# Side-chain edits to a minibinder against a Roseibium DUF2199 protein

Our target was a DUF2199 domain-containing protein from Roseibium.

Target sequence: MPQEAEVFSFVCNCCGKEHVGIPAYGYDMPVDYFDIPVMDRGKRAVLGTDTCVIDRERYYIKGILDIPIVGYDEPITWGLWAKVTEADYAQYRKLLGLDGSAFQATGKIDVTMPGYNELDKAGQTYALRCDLVGQPVGLRPRILLHPVSHRLFVDCSLGVSPERASELIAFMPH

Starting minibinder: MDKVTFSLVKKDKKSKKYKFYKVTLNISLEEFLDYIASIFSDQLSEEELKSPEFKEMIKELYEENKEEN

In silico complex, binder last:
Amino acid sequence: MPQEAEVFSFVCNCCGKEHVGIPAYGYDMPVDYFDIPVMDRGKRAVLGTDTCVIDRERYYIKGILDIPIVGYDEPITWGLWAKVTEADYAQYRKLLGLDGSAFQATGKIDVTMPGYNELDKAGQTYALRCDLVGQPVGLRPRILLHPVSHRLFVDCSLGVSPERASELIAFMPH
Amino acid sequence: MDKVTFSLVKKDKKSKKYKFYKVTLNISLEEFLDYIASIFSDQLSEEELKSPEFKEMIKELYEENKEEN
Repeated sequence: MPQEAEVFSFVCNCCGKEHVGIPAYGYDMPVDYFDIPVMDRGKRAVLGTDTCVIDRERYYIKGILDIPIVGYDEPITWGLWAKVTEADYAQYRKLLGLDGSAFQATGKIDVTMPGYNELDKAGQTYALRCDLVGQPVGLRPRILLHPVSHRLFVDCSLGVSPERASELIAFMPH
Repeated sequence: MDKVTFSLVKKDKKSKKYKFYKVTLNISLEEFLDYIASIFSDQLSEEELKSPEFKEMIKELYEENKEEN
């Protein structure tokens, strides 16, 4: 028996208007890049849309982390930065523009997600361990958290209520 | 004892859509803590599952997902 998808809506903190549809948000840069004084960024780092290199020794890849919403067939989608090894970064670069499905890496989350710091006091998402799992051409790797007693892991595992989803979305930058 | 609804979640490989297996329990907080610890027993250590931090997190989950009268 087919089920009708629920129509998700939320109130945007930026404009105060009700929006229909589940949002996605991608962080523009790793926290490690943000922490570089602006005047030094051109000298110390190269930041692209999906990759970052700092001091020629730290390497970052942007991936997708999904938080399922109970009762909905699509999740909240987050574009997050993960710090990876030089070897994994090099392998990722070889696959740019190609089918990335065989790519696998281990990394550490390099963003702080405000909802998790502000709502739960569960601690920062920074440095949580994860796997990056490649996808077909044109798709960013999936970020899968390693098991950890952190609310983000629990939310990814069990999904969040629509009410909690709205609260988390309210912290998304616009 | 309160009525709590939460989900077990799987992602369909083909459609990339999430499927939910709804679980509705009439359950006390203590029973819920045990149930959730069982779900994560092969992923988290016994020390983590018994920690005050984890228990507080699951208490919050209980309160968020119980039906209001």

Every structure and every verdict on binding here comes from computation, with no experimental measurement behind it.

## 1. L44K, E48L, F54E and M57K

We began with L44K, E48L, F54E and M57K together, and the calculation strongly disfavored them relative to the starting binder, our initial reference. No reliable binding arrangement emerged. The binder's L44 had rested against target P147 and V148, and its M57 against target H150, R151 and V154, while E48 and F54 only grazed the target. Putting charges into those close contacts may have been costly, but we could not single out an edit.

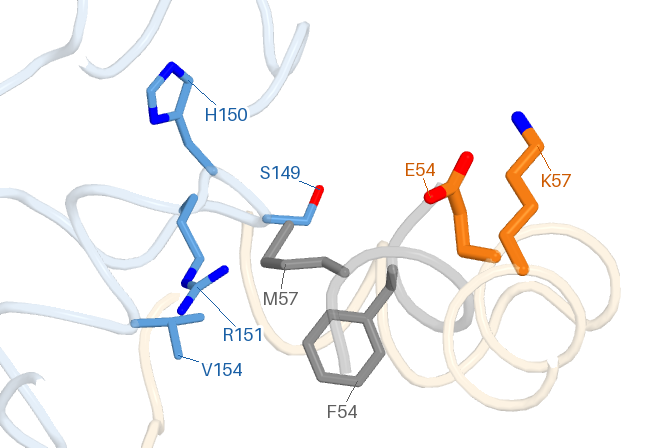
M57K and F54E, laid onto the earlier pose near target S149, H150, R151 and V154, with old side chains gray, new ones orange and target residues blue. In every panel, a dashed line is a polar contact in that particular model; the text follows the consensus of the predictions, so the two can differ.

## 2. K16Y

With K16Y, on the binder's second strand, the calculation showed no preference. The lysine had lacked a lasting contact, whereas the tyrosine lay against target R142 and L144. So a new contact did not necessarily improve predicted binding, and we kept the reference.

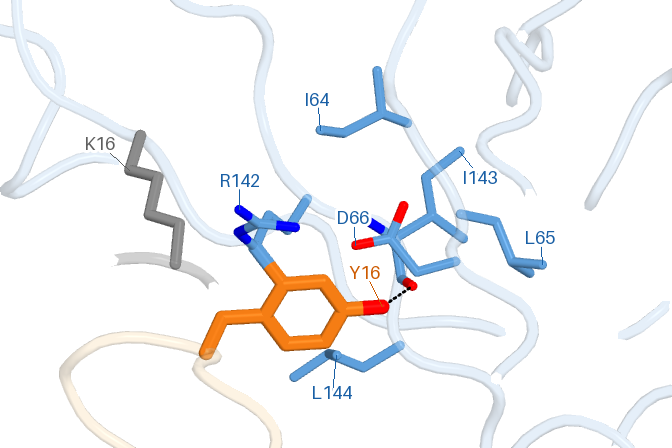
K16Y near target D66, R142 and L144, with the old binder laid onto the new pose.

## 3. M57I

M57I, in the binder's third helix, was favored by the calculation and became the reference. Isoleucine met the same target residues as methionine had: H150, R151 and V154. The contacts alone therefore did not explain the gain, though a stiffer, branched side chain may fit this spot with less loss of freedom.

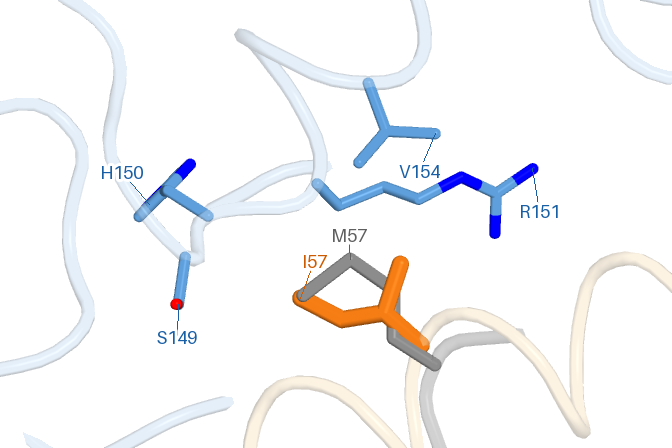
M57I beside target S149, H150, R151 and V154.

## 4. K11Y

Next came K11Y, on the binder's first strand, which the calculation favored. Lysine had placed its positive charge near target R142, also positive. Tyrosine lay against that arginine instead, and the binder's V9 gained contact with target S157. Exchanging a likely repulsion for an aromatic ring, a good partner for arginine, plausibly helped. We carried Y11 forward.

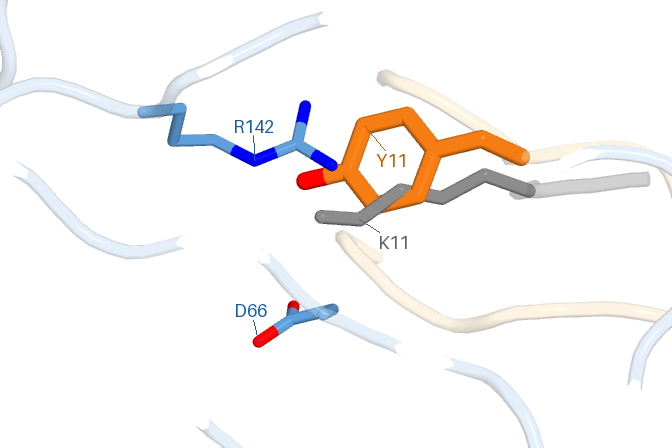
K11Y with target D66 and R142.

## 5. Y11L

At the same position, Y11L was disfavored. Leucine made no persistent contact with the target. The binder's K17 picked up target D73, but its V9 lost target S157 and its Y18 lost close packing with target D66. This suggested that being uncharged was only part of tyrosine's advantage, and that its reach or its ring mattered too. Tyrosine stayed.

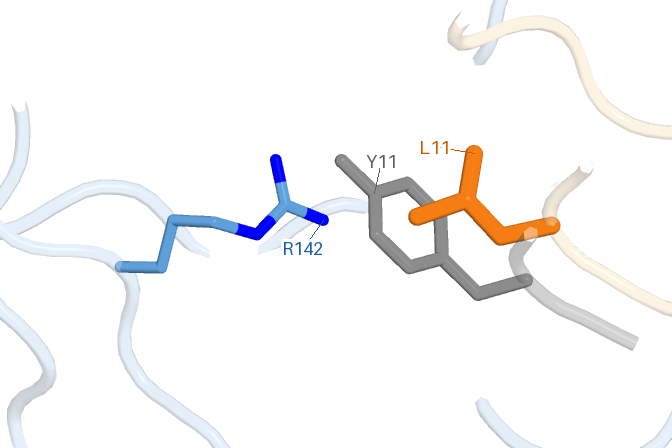
Y11L beside target R142.

## 6. S7L, L44I, F54R and L61G

The combination of S7L, L44I, F54R and L61G was heavily disfavored, and the model could not place the binder with confidence. In the reference, binder S7 touched target V70, L44 sat on target P147 and V148, and F54 met target S149. L61 only brushed the target's helix. Glycine tends to weaken helices, so the binder's fold may have suffered along with its contacts, but the cause remained unresolved.

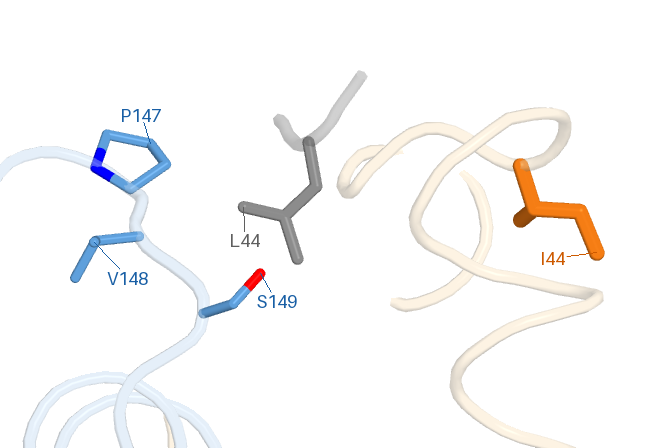
L44I, laid onto the earlier pose, near target P147, V148 and S149.

## 7. F20H, E48L, F54P and E60Q

When F20H, E48L, F54P and E60Q came together, the calculation disfavored them by a wide margin. No dependable complex was predicted. The binder's F20 had covered target P68, I69 and V70, a nonpolar stretch probably less suited to histidine. Its E60 had formed a salt bridge with target R151, which glutamine cannot do, and proline at 54 could have disrupted the third helix. Any of these might have contributed.

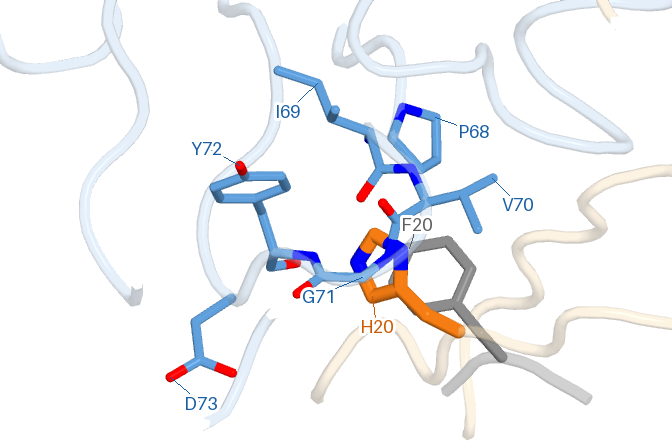
F20H, laid onto the earlier pose, along the target stretch from P68 to D73.

## 8. L61V

The calculation favored L61V, in the binder's third helix, giving us a new reference. Both side chains only skimmed target R151, V154 and L158, and the differences appeared elsewhere. Binder S7 and V9 gained backbone-to-backbone hydrogen bonds with target L158 and S157, respectively, and Y11 reached target L144.

In exchange, binder S7 left target V70, V9 lost its packing against target L158, and Y18 lost a hydrogen bond to target D66. The smaller valine perhaps let the first strand settle into a better position.

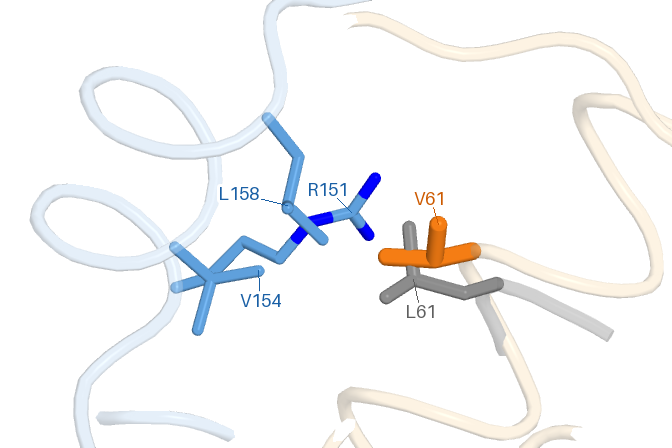
L61V facing target R151, V154 and L158.

## 9. Q43R

Q43R, in the loop after the binder's first helix, came out disfavored. Arginine kept glutamine's contact with target P147 and added target F153, while binder K13 lost its packing against target D131. A charge may sit poorly beside those nonpolar rings, although the contacts gave no clear explanation. We retained glutamine.

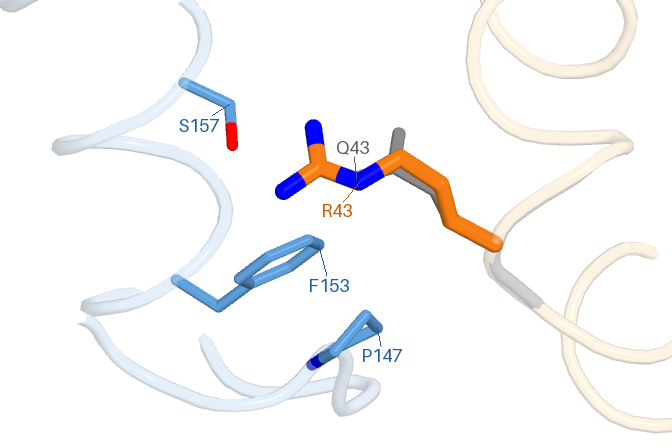
Q43R near target P147, F153 and S157.

## 10. I36F, F40G, E60R and N65S

I36F, F40G, E60R and N65S formed a design that the calculation sharply disfavored. Its placement on the target was uncertain. Binder I36 had touched target L158, and F40 had spanned target F153, S157 and L158, which glycine has no side chain to do. E60R also reversed the charge of a salt-bridge partner of target R151, while N65 had been peripheral. We could not separate their effects.

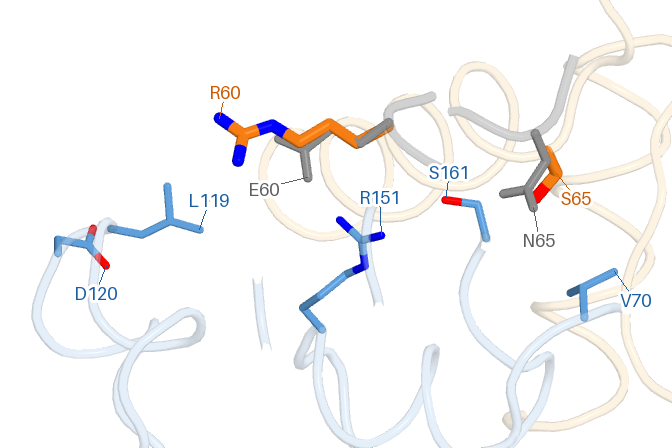
E60R and N65S with target V70, D120, R151 and S161.

## 11. S7Y, F40N, Q43K and I57K

For S7Y, F40N, Q43K and I57K, the computed verdict was strongly unfavorable. The model found no convincing way to dock this design. Binder F40 and I57, both nonpolar contacts with the target's helix, had become polar or charged, with the lysine at 57 potentially close to target R151. Tyrosine also added bulk where binder S7 bonded to the backbone of target L158. These were all plausible costs, but none was tested alone.

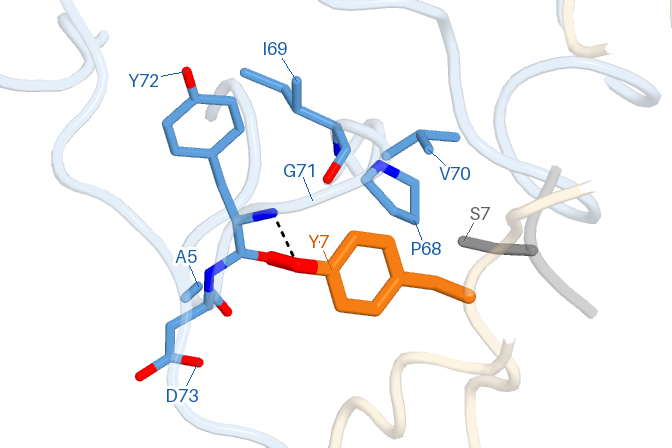
S7Y, laid onto the earlier pose, near target P68, I69, V70 and D73.

## 12. N26I

N26I was neither favored nor disfavored. On this part of the binder's second strand, neither asparagine nor isoleucine held a contact with the target, which fitted the neutral result. The reference stood.

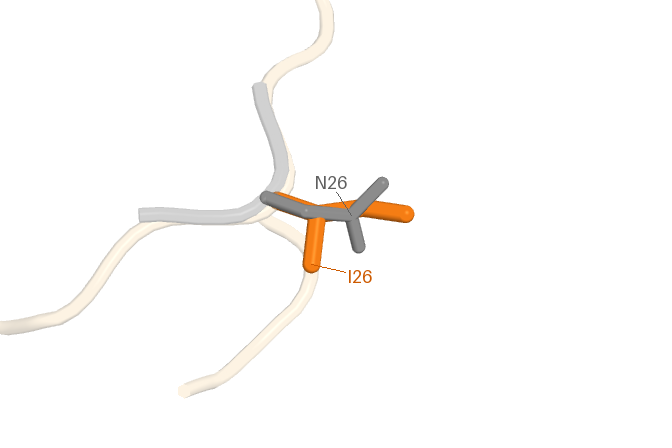
N26I, with no target residue close enough to be drawn.

## 13. L44K

On its own, L44K was strongly disfavored by the calculation. Leucine in this binder loop had nestled against target P147 and V148, whereas lysine found no stable partner. Binder F40 also lost target L158, K13 lost packing with target D131, and K16 lost a hydrogen bond to target S101. New contacts from binder E48 to target V148 and S149 did not compensate.

We inferred that this patch prefers a nonpolar side chain. The edit might also account for some of the loss in design 1.

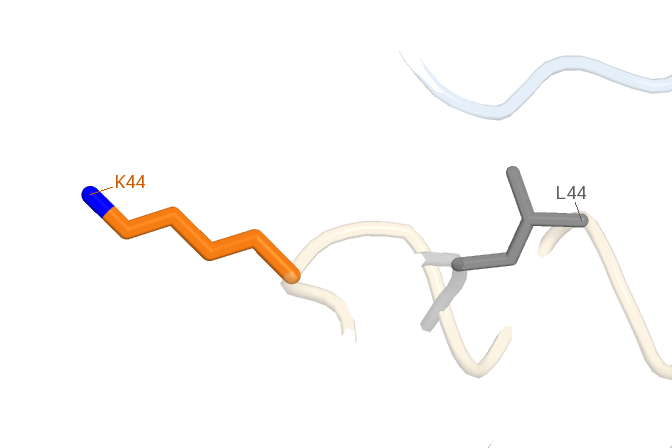
L44K, with the old binder laid onto the new pose and no target residue close enough to be drawn.

## 14. E48W

The calculation weighed heavily against E48W, in the binder's second helix. Glutamate had only grazed target S149. Tryptophan pressed against it, while binder F54 lost its own contact with that serine. The large ring may have displaced F54, though that exchange hardly explained so large a drop.

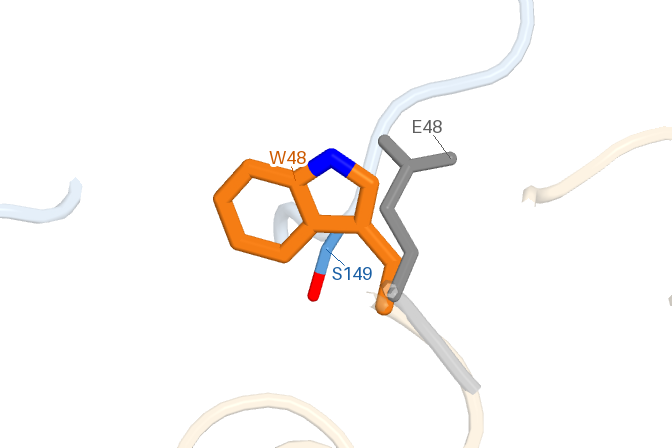
E48W beside target S149.

## 15. I36M, F40S, V61W and E64W

Taken together, I36M, F40S, V61W and E64W were severely disfavored, leaving no trustworthy model of the complex. Serine removed the binder's aromatic ring from target F153, S157 and L158, and E64W removed a salt bridge to target R151. V61W introduced a bulky residue where shrinking leucine to valine had helped. Lost contacts and crowding were both possible, and the blame could not be divided.

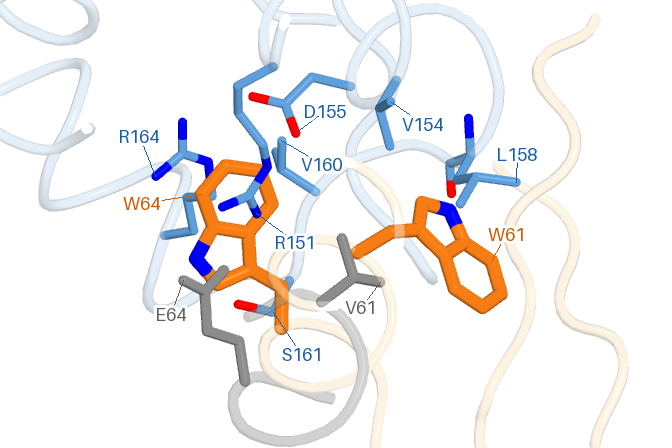
V61W and E64W, laid onto the earlier pose, near target R151, V154, L158 and R164.

## 16. S7N, Y18L, I27T and S28T

The set S7N, Y18L, I27T and S28T was favored by the calculation, and we carried all of it forward. Binder N7 kept the backbone hydrogen bond to target L158 and added contact with target V70. Binder Y18 had leaned on target R142, but leucine only brushed that residue and target D66. Binder K13 lost target D131, salt bridge included, and target V133.

Positions 27 and 28 had no lasting target contact before or after. N7 offered the most visible gain, but no design isolated it, so the credit belonged to the group.

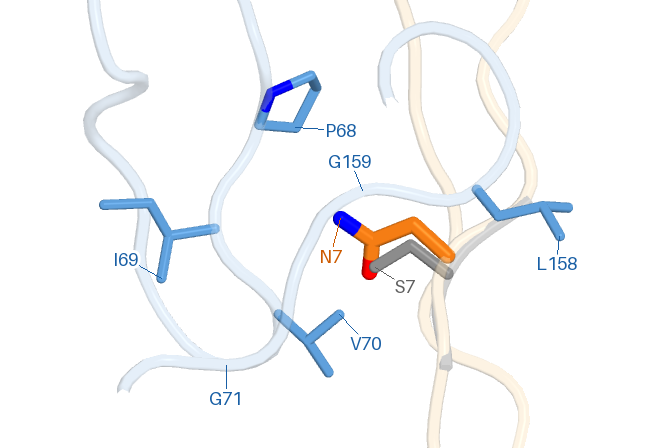
S7N among target P68, V70, L158 and G159.

## 17. I36E

I36E, in the binder's first helix, left the calculation essentially indifferent. Glutamate still touched target L158, perhaps through the nonpolar part of its side chain. Binder F20 gained target D73, while F54 lost target S149 and I58 lost target V154. A charge appeared tolerable here, but with no advantage we kept isoleucine.

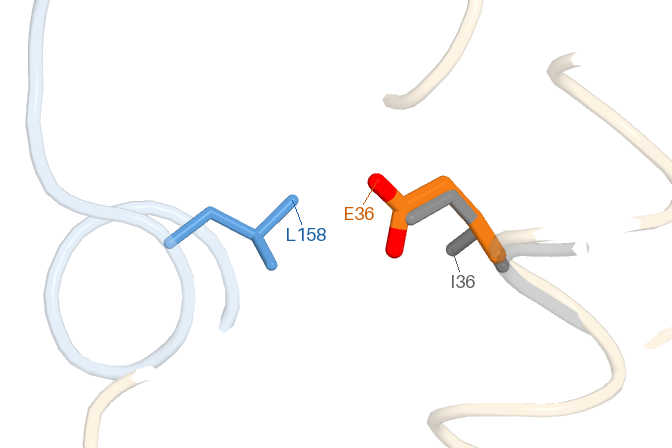
I36E beside target L158.

## What the predictions favored

The best design overall was design 16, carrying S7N, K11Y, Y18L, I27T, S28T, M57I and L61V. The calculation favored it by a large margin over the start, and its interface was predicted with confidence.

Final minibinder: MDKVTFNLVKYDKKSKKLKFYKVTLNTTLEEFLDYIASIFSDQLSEEELKSPEFKEIIKEVYEENKEEN

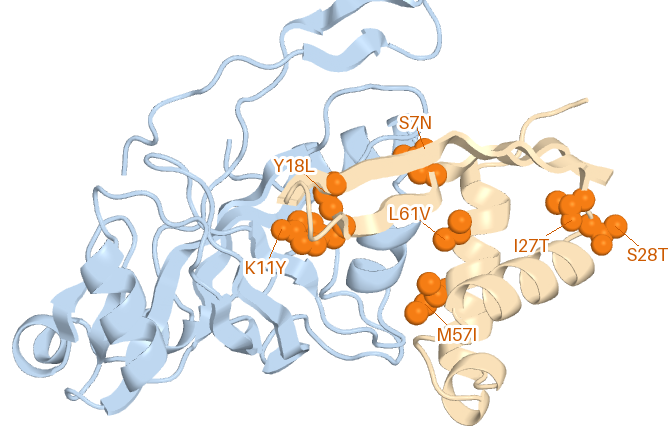
The whole final complex, with the target pale blue, the binder pale orange and side chains that differ from the start as orange spheres.

So what did this target want? The predictions favored mostly nonpolar side chains across its P147 to L158 region: binder L44 on target P147 and V148, I57 on target H150, R151 and V154, and F40 on target F153, S157 and L158. Single edits supported leucine over lysine at 44 and isoleucine over methionine at 57. The case for F40 rested on its contacts and on combined edits.

Along the binder's first strand, the favored arrangement had N7 and V9 bonded to the backbone of target L158 and S157. Tyrosine at 11, against target R142 and L144, was preferred to both lysine and leucine. In the third helix, a compact valine suited position 61, while binder E60 and E64 supplied negative charges to target R151, although neither was tested alone.

The predictions argued against positive charge at binder positions 11, 43 and 44, and against tryptophan at 48. They tolerated the substitutions tried singly at 16, 26 and 36. Above all, they favored preserving the nonpolar contacts and refining their fit, since simply touching more of the target did not reliably improve predicted binding.